# Editing a nanobody against an HNH endonuclease

Target, an HNH endonuclease from Bacillales: MSNLTKETFTKCINLLKQVAKQNELSELVISSKDVHKLVGGYPGKDHRMPVCCDAMYDAMSDKDEILEKPPKDKGASLKIKYYL

Starting nanobody, numbered sequentially along the chain: QVQLVESGGGLVQPGGSLRLSCAASGFTIEVNTLYWVRQAPGKGPEWLSHMGMDESLAKYTDSVKGRFTISRDNAKNTLYLQMNSLKPDDTAVYYCVAEGFIRGPRYYWGQGTQVTVSS

Co-folded model of the target and the binder:
């Protein structure tokens, strides 16, 4: 069983930012659903979406923007624009 | 240029095995959700399997669960489908699909490889 921890989601987010920078993009727009699918275990009964969202919120700087906020803050519809 | 190229298809007898490969160029598959999809003659597409970064968390449709295994080799930038216990009903064109989040279209499709399971 893979370890679906905040650290695993954080590593995924950082890798996405790194690859986006390597492709000369100025921003990365991703949803919590996309991040969790890319890590693995989503969709599924044992998903860790709140932990994924926590990692996404923690990865924000002051200039980053929440484009869509799920009703309870930690759902699959969270969408963030990270400025690179 | 972004490209996915499937290979390894062919004619095989029922009960046999094949391993399909999908080589990616123009992007790294490491940050993609990867899929295998097949389309049998006269039928709509069937999404067989997908995986993210952790292949131990791969998902499969019921028709192939236990017989097919999706895997990836990031160093070779290649996705695989191991197909065992093949049945005539598995006859189809098999496509690999990459879902990306960095640039370009959300989904990239390969050209497909024919698998024919017949005596």
């Amino acid at each position: 069983m893979s370890n679906l921890t905040k650290e695993t989601f954080t590593k995924c987010i950082n890798l996405l930012k790194q690859v986006a920078k390597q492709n000369e993009l100025s921003e990365l727009v991703i949803s919590s659903k996309d991040v969790h699918k890319l890590v693995g275990g989503y969709p599924g009964k044992d998903h860790r979406m709140p932990v994924c969202c926590d990692a996404m919120y923690d990865a924000m700087s002051d200039k980053d923007e929440i484009l869509e906020k799920p009703p309870k803050d930690k759902g699959a519809s969270l969408k963030i624009k990270y400025y690179l | 240029q972004v490209q996915l190229v499937e290979s390894g298809g062919g004619l095989v007898q029922p009960g046999g095995s094949l391993r399909l490969s999908c080589a990616a160029s123009g992007f790294t598959i490491e940050v993609n959700t990867l899929y295998w999809v097949r389309q049998a003659p006269g039928k709509g597409p069937e999404w067989l399997s997908h995986m993210g970064m952790d292949e131990s968390l791969a998902k499969y449709t019921d028709s192939v669960k236990g017989r097919f295994t999706i895997s990836r080799d990031n160093a070779k930038n290649t996705l695989y489908l191991q197909m065992n216990s093949l049945k005539p009903d598995d006859t189809a064109v098999y496509y690999c699909v990459a879902e990306g989040f960095i640039r370009g279209p959300r989904y990239y499709w390969g050209q497909g490889t024919q698998v024919t399971v017949s005596s």

All structures and changes in binding were computed, and none was confirmed by measurement.

## 1. Positions 52, 54 and 57

Serine in place of the nanobody's Gly52, isoleucine in place of Asp54 and phenylalanine in place of Leu57, all in CDR2, were predicted to impair binding. Ile54 kept the backbone hydrogen bond to target Val39 and added packing, while Phe57 reached target Leu4. However, the binder's Met53 shifted off target Leu38, and its Val31 left target Val19. The new contacts may have come at the expense of existing hydrophobic ones.

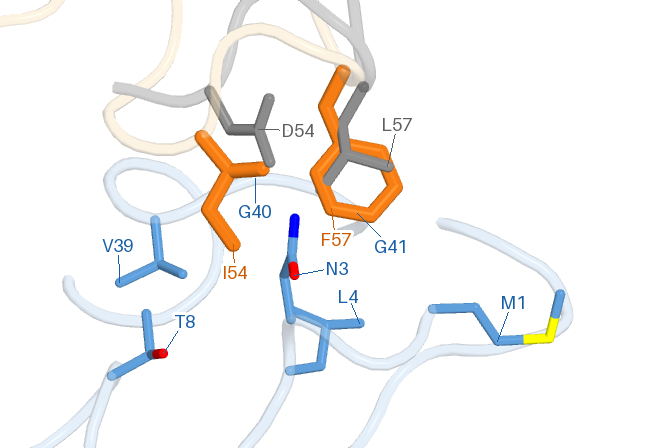
Phenylalanine in place of Leu57 and isoleucine in place of Asp54 near target Leu4 and Val39, with old side chains gray, new ones orange and target residues blue. These views use one predicted model apiece and draw its polar contacts as dashes; the discussion ignores those that don't recur across predictions.

## 2. Positions 30, 50 and 57

Glutamine in place of Glu30, asparagine in place of His50 and serine in place of Leu57 were predicted to be deleterious. Gln30 still lay against target Leu15, but Asn50 lost a faint contact with target Tyr42. Leu57 had covered target Gly40 and Gly41, whereas the small, polar serine only grazed that area, a possible source of the loss.

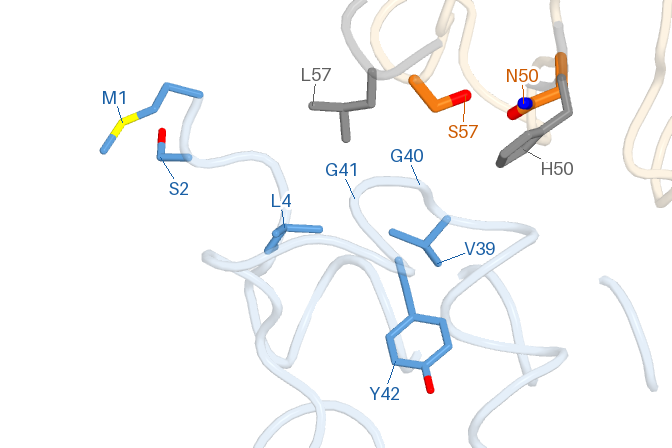
Serine in place of Leu57 and asparagine in place of His50, with target Gly40, Gly41 and Tyr42.

## 3. Positions 52, 53 and 56

A large loss of binding was predicted with tyrosine in place of Gly52, glutamine in place of Met53 and threonine in place of Ser56. No reliable complex emerged. Gly52 had sat close to target Lys37 and Leu38, and Met53 had nestled against target Cys12 and Leu38. Either crowding by tyrosine or a polar amide on that hydrophobic patch could have been responsible.

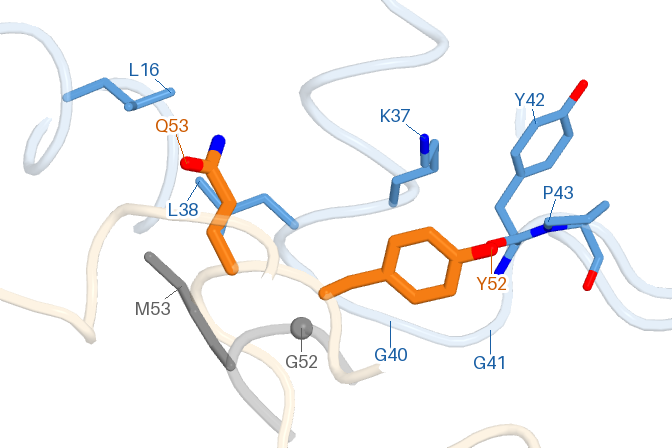
Glutamine in place of Met53 and tyrosine in place of Gly52, overlaid on the earlier pose near target Lys37 and Leu38.

## 4. Positions 30, 33 and 103

Tryptophan in place of Glu30, serine in place of Thr33 and tyrosine in place of Arg103 were together predicted to impair binding. Trp30 stayed on target Leu15, and Ser33 hydrogen-bonded to the backbone of target Lys37. Tyr103 exchanged arginine's bond to the backbone of target Asn23 for its own hydrogen bond and packing there, while the binder's Ile102 moved from target Asn23 toward Leu16. These contacts did not clearly explain the decline.

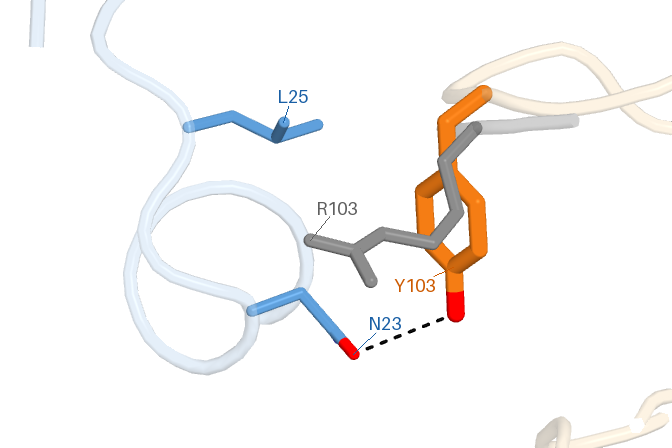
Tyrosine in place of Arg103, with target Asn23 and Leu25.

## 5. Positions 54, 57 and 106

The variant with valine in place of Asp54, isoleucine in place of Leu57 and proline in place of Arg106 was predicted to be deleterious. Proline gave up the salt bridge to target Asp34. Val54 and Ile57 added packing, but as in variant 1, binder Met53 left target Leu38 and binder Val31 left target Val19. The missing charge pair and the rearrangement were both plausible costs.

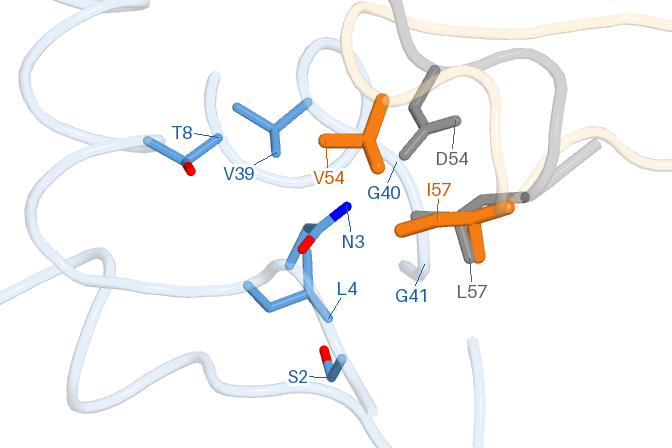
Isoleucine in place of Leu57 and valine in place of Asp54, with target Asn3, Leu4 and Val39.

## 6. Position 57

Glycine in place of Leu57 was predicted to impair binding severely. Packing on target Gly40 and Gly41 dwindled to a slight touch on Gly41. Glycines leave the target's backbone exposed, and leucine probably supplied a useful cover for it. The added flexibility may also have loosened CDR2.

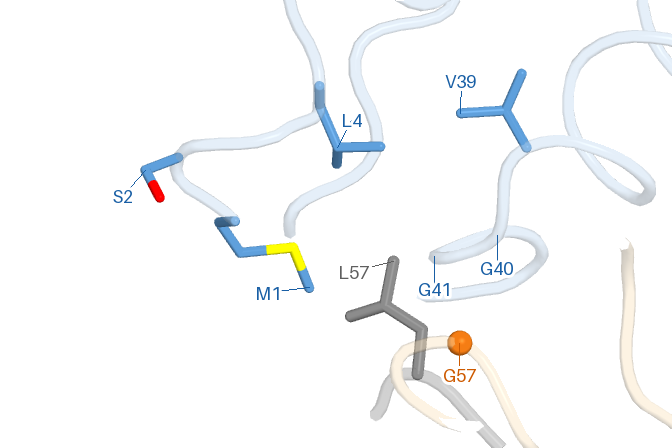
Glycine in place of Leu57, with target Leu4, Gly40 and Gly41.

## 7. Position 52

On its own, leucine in place of Gly52 was predicted to be strongly deleterious. The binder could no longer be placed with confidence. Serine had allowed a pose in variant 1, whereas leucine and the tyrosine of variant 3 had not, suggesting little room beside target Lys37 and Leu38.

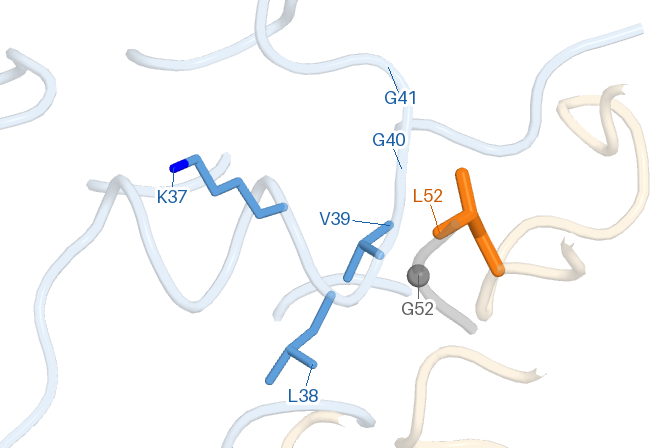
Leucine in place of Gly52, with target Lys37, Leu38 and Val39.

## 8. Positions 57, 101 and 102

Phenylalanine in place of Leu57, leucine in place of Phe101 and arginine in place of Ile102 were predicted to impair binding greatly. The modelled arrangement became uncertain. In CDR3, Phe101 had rested on target Asp34 and Leu38, and Ile102 on target Ala20 and Asn23. A long, charged arginine may have fitted that site poorly, although its effect was not isolated.

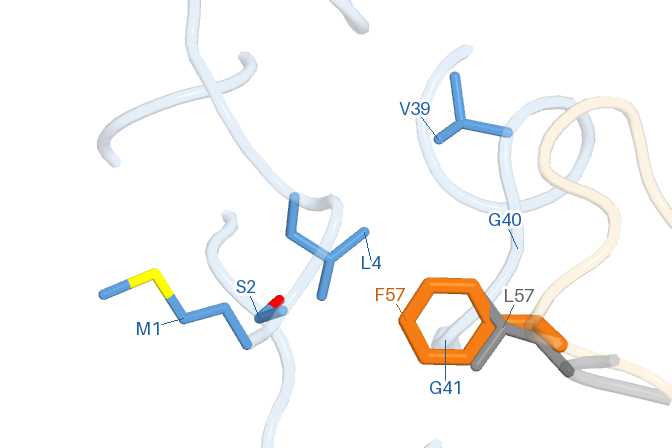
Phenylalanine in place of Leu57, with target Leu4, Gly40 and Gly41.

## 9. Positions 56, 57 and 103

Binding was predicted to suffer with aspartate in place of Ser56, asparagine in place of Leu57 and threonine in place of Arg103. Asp56 brushed target Ser2, Asn57 still covered the target glycines, and Thr103 traded arginine's hydrogen bond for packing on target Asn23 and Leu25. Binder Glu30 gained a salt bridge to target Lys11, but binder Glu99 lost its bridge to target Lys37, perhaps an unfavorable exchange.

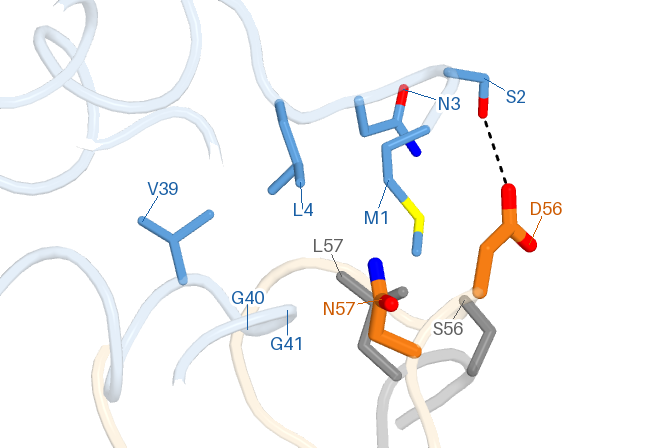
Asparagine in place of Leu57 and aspartate in place of Ser56, with target Ser2, Gly40 and Gly41.

## 10. Position 58

Threonine in place of Ala58 was predicted to be beneficial, and this variant became the incumbent, the best design so far. Neither side chain made a lasting target contact, although binder Arg103 gained packing on target Leu25. Threonine favors extended backbone and may have steadied CDR2, but the contacts offered no direct explanation.

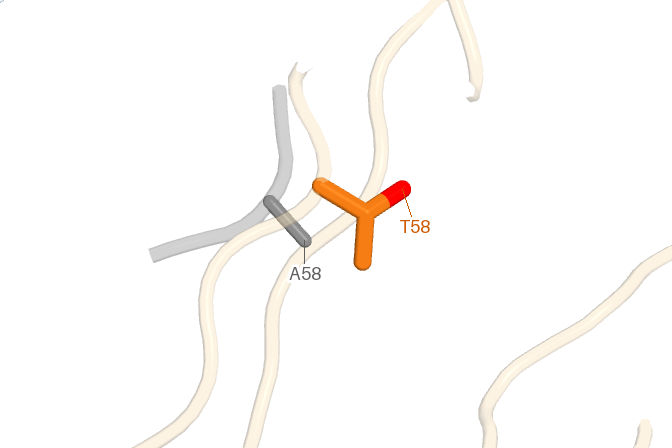
Threonine in place of Ala58, with no target residue close enough to be drawn.

## 11. Position 102

Leucine in place of Ile102 was predicted to be highly deleterious, leaving no dependable pose. In the incumbent, isoleucine fitted among target Ala20, Asn23, Leu25 and Leu28. Leucine is similarly hydrophobic but branches farther from the backbone, so shape apparently mattered here.

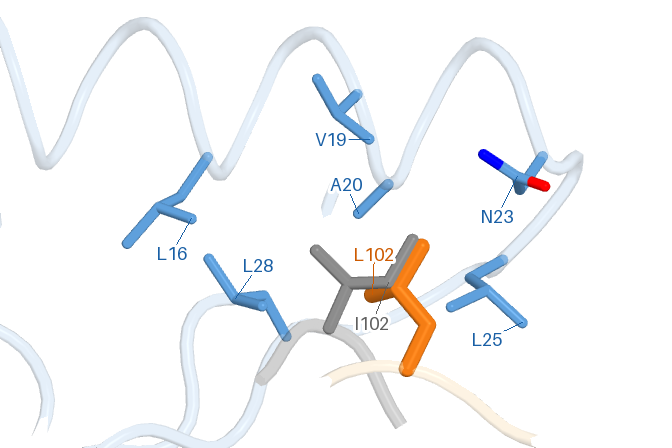
Leucine in place of Ile102, with target Ala20, Asn23, Leu25 and Leu28.

## 12. Position 31

With leucine in place of Val31 in CDR1, binding was predicted to be impaired. Valine had packed on Leu15, Leu16 and Val19 of a target helix. Leucine lost the Leu16 contact, and binder Glu30 came away from target Leu15, as though the longer side chain had nudged the loop outward.

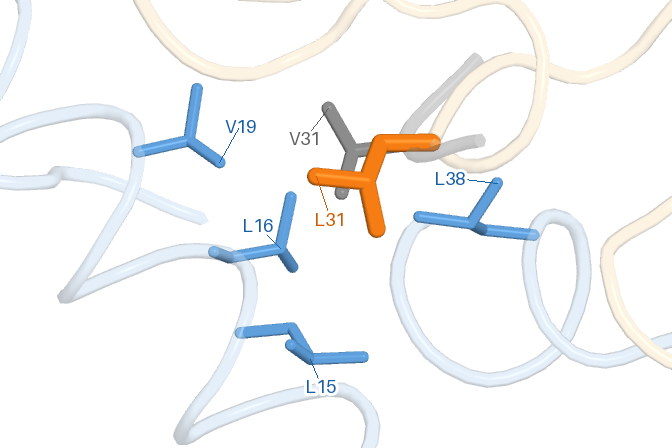
Leucine in place of Val31, with target Leu15, Leu16 and Val19.

## 13. Positions 31, 99 and 101

Lysine in place of Val31, tyrosine in place of Glu99 and leucine in place of Phe101 were predicted to impair binding sharply. No trustworthy pose was found. Lysine brought a charge to a position facing hydrophobic residues, and tyrosine could not reproduce the salt bridge to target Lys37. Either could have contributed.

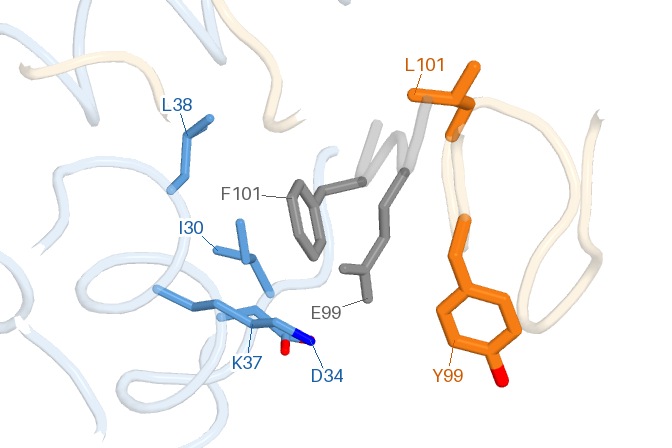
Tyrosine in place of Glu99 and leucine in place of Phe101, overlaid on the earlier pose near target Asp34, Lys37 and Leu38.

## 14. Positions 29, 32 and 56

Leucine in place of Ile29, methionine in place of Asn32 and glutamate in place of Ser56 were predicted to improve binding, and all passed into the new incumbent. Positions 29 and 56 still lacked stable target contacts, position 32 still only skimmed target Leu38, and binder Val31 lost target Leu16. The contacts therefore left the gain unexplained.

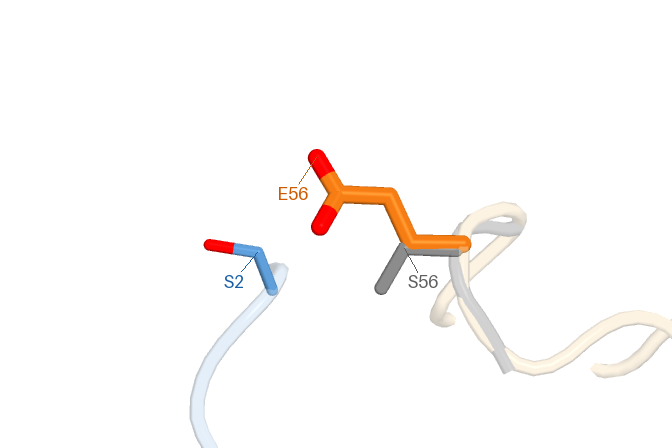
Glutamate in place of Ser56, with target Ser2.

## 15. Position 101

Leucine in place of Phe101 was predicted to be neutral and was not retained. It preserved packing on target Asp34 and Leu38 and added Leu16, while binder Tyr35 hydrogen-bonded to target Lys37. An aromatic ring thus seemed dispensable, suggesting that this edit alone had not caused the losses in variants 8 and 13.

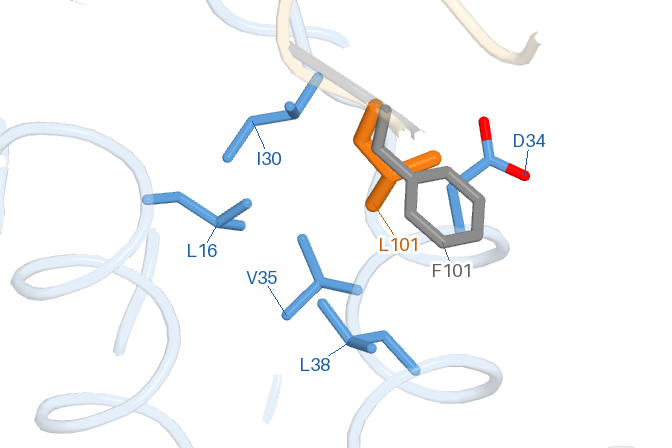
Leucine in place of Phe101, with target Leu16, Asp34 and Leu38.

## 16. Position 33

Isoleucine in place of Thr33 was predicted to be beneficial and was carried forward. Threonine had hardly reached target Lys37 and Leu38, whereas isoleucine packed against both. It kept the branching near the backbone while adding nonpolar bulk, which probably suited the leucine and the hydrocarbon stem of the lysine.

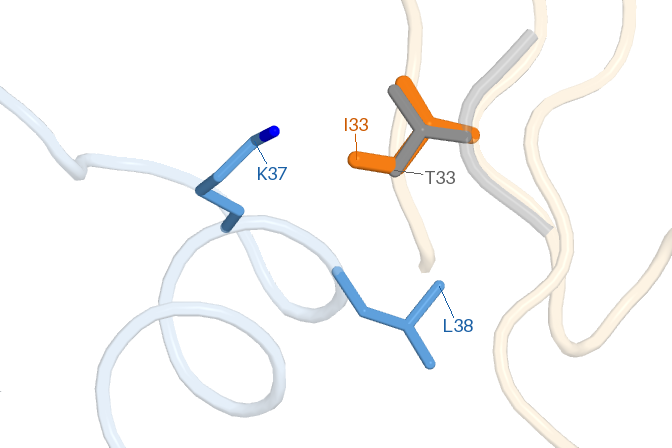
Isoleucine in place of Thr33, with target Lys37 and Leu38.

## 17. Position 32

Phenylalanine in place of Met32 was predicted to be deleterious. The ring made no more contact with target Leu38 than methionine had. Meanwhile binder Thr28 lost target Val19, and binder Ile102 lost target Asn23 and Leu25, suggesting that the rigid bulk disturbed both CDR1 and CDR3.

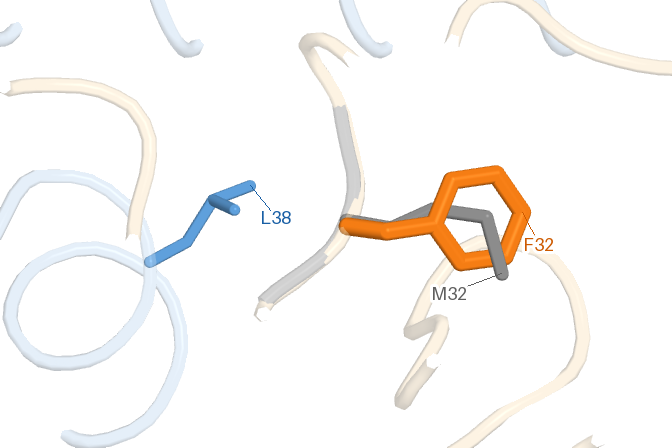
Phenylalanine in place of Met32, with target Leu38.

## What the predictions favor

Variant 16 was the best overall, with a confidently modelled interface and much better predicted binding than the start. It carried Leu29, Met32, Ile33, Glu56 and Thr58.

Its sequence: QVQLVESGGGLVQPGGSLRLSCAASGFTLEVMILYWVRQAPGKGPEWLSHMGMDEELTKYTDSVKGRFTISRDNAKNTLYLQMNSLKPDDTAVYYCVAEGFIRGPRYYWGQGTQVTVSS

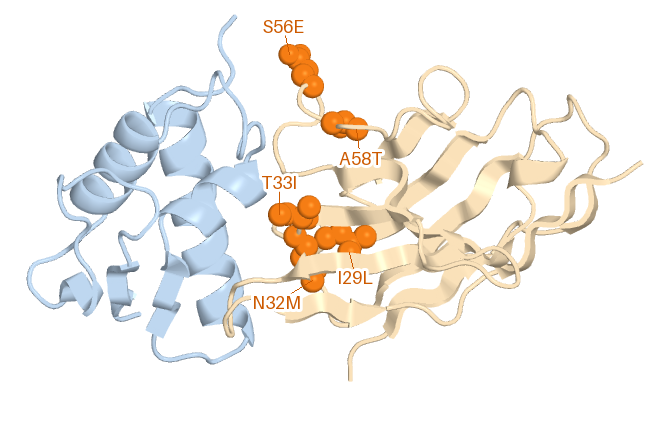
The final complex, with the target pale blue, the binder pale orange and side chains that differ from the start as orange spheres.

The predictions favored closely fitted hydrophobic side chains on the binder: Val31 against target Leu15, Leu16 and Val19; Ile33 against target Lys37 and Leu38; and Ile102 among target Ala20, Asn23, Leu25 and Leu28. Position 101 accepted phenylalanine or leucine. In CDR2, the best design kept Gly52, Met53 against target Cys12 and Leu38, and Leu57 over target Leu4 and Gly40.

Its polar contacts included backbone hydrogen bonds from binder Met53 and Asp54 to target Leu38 and Val39, hydrogen bonds from binder Asp54 and Glu56 to target Asn3, and the salt bridge from binder Glu99 to target Lys37, though none was tested in isolation.

The predictions argued against bulk at binder position 52, glycine at 57, phenylalanine at 32, and even the conservative leucine at 31 or 102. Charges at 31 or 102 also looked risky, but appeared only alongside other edits.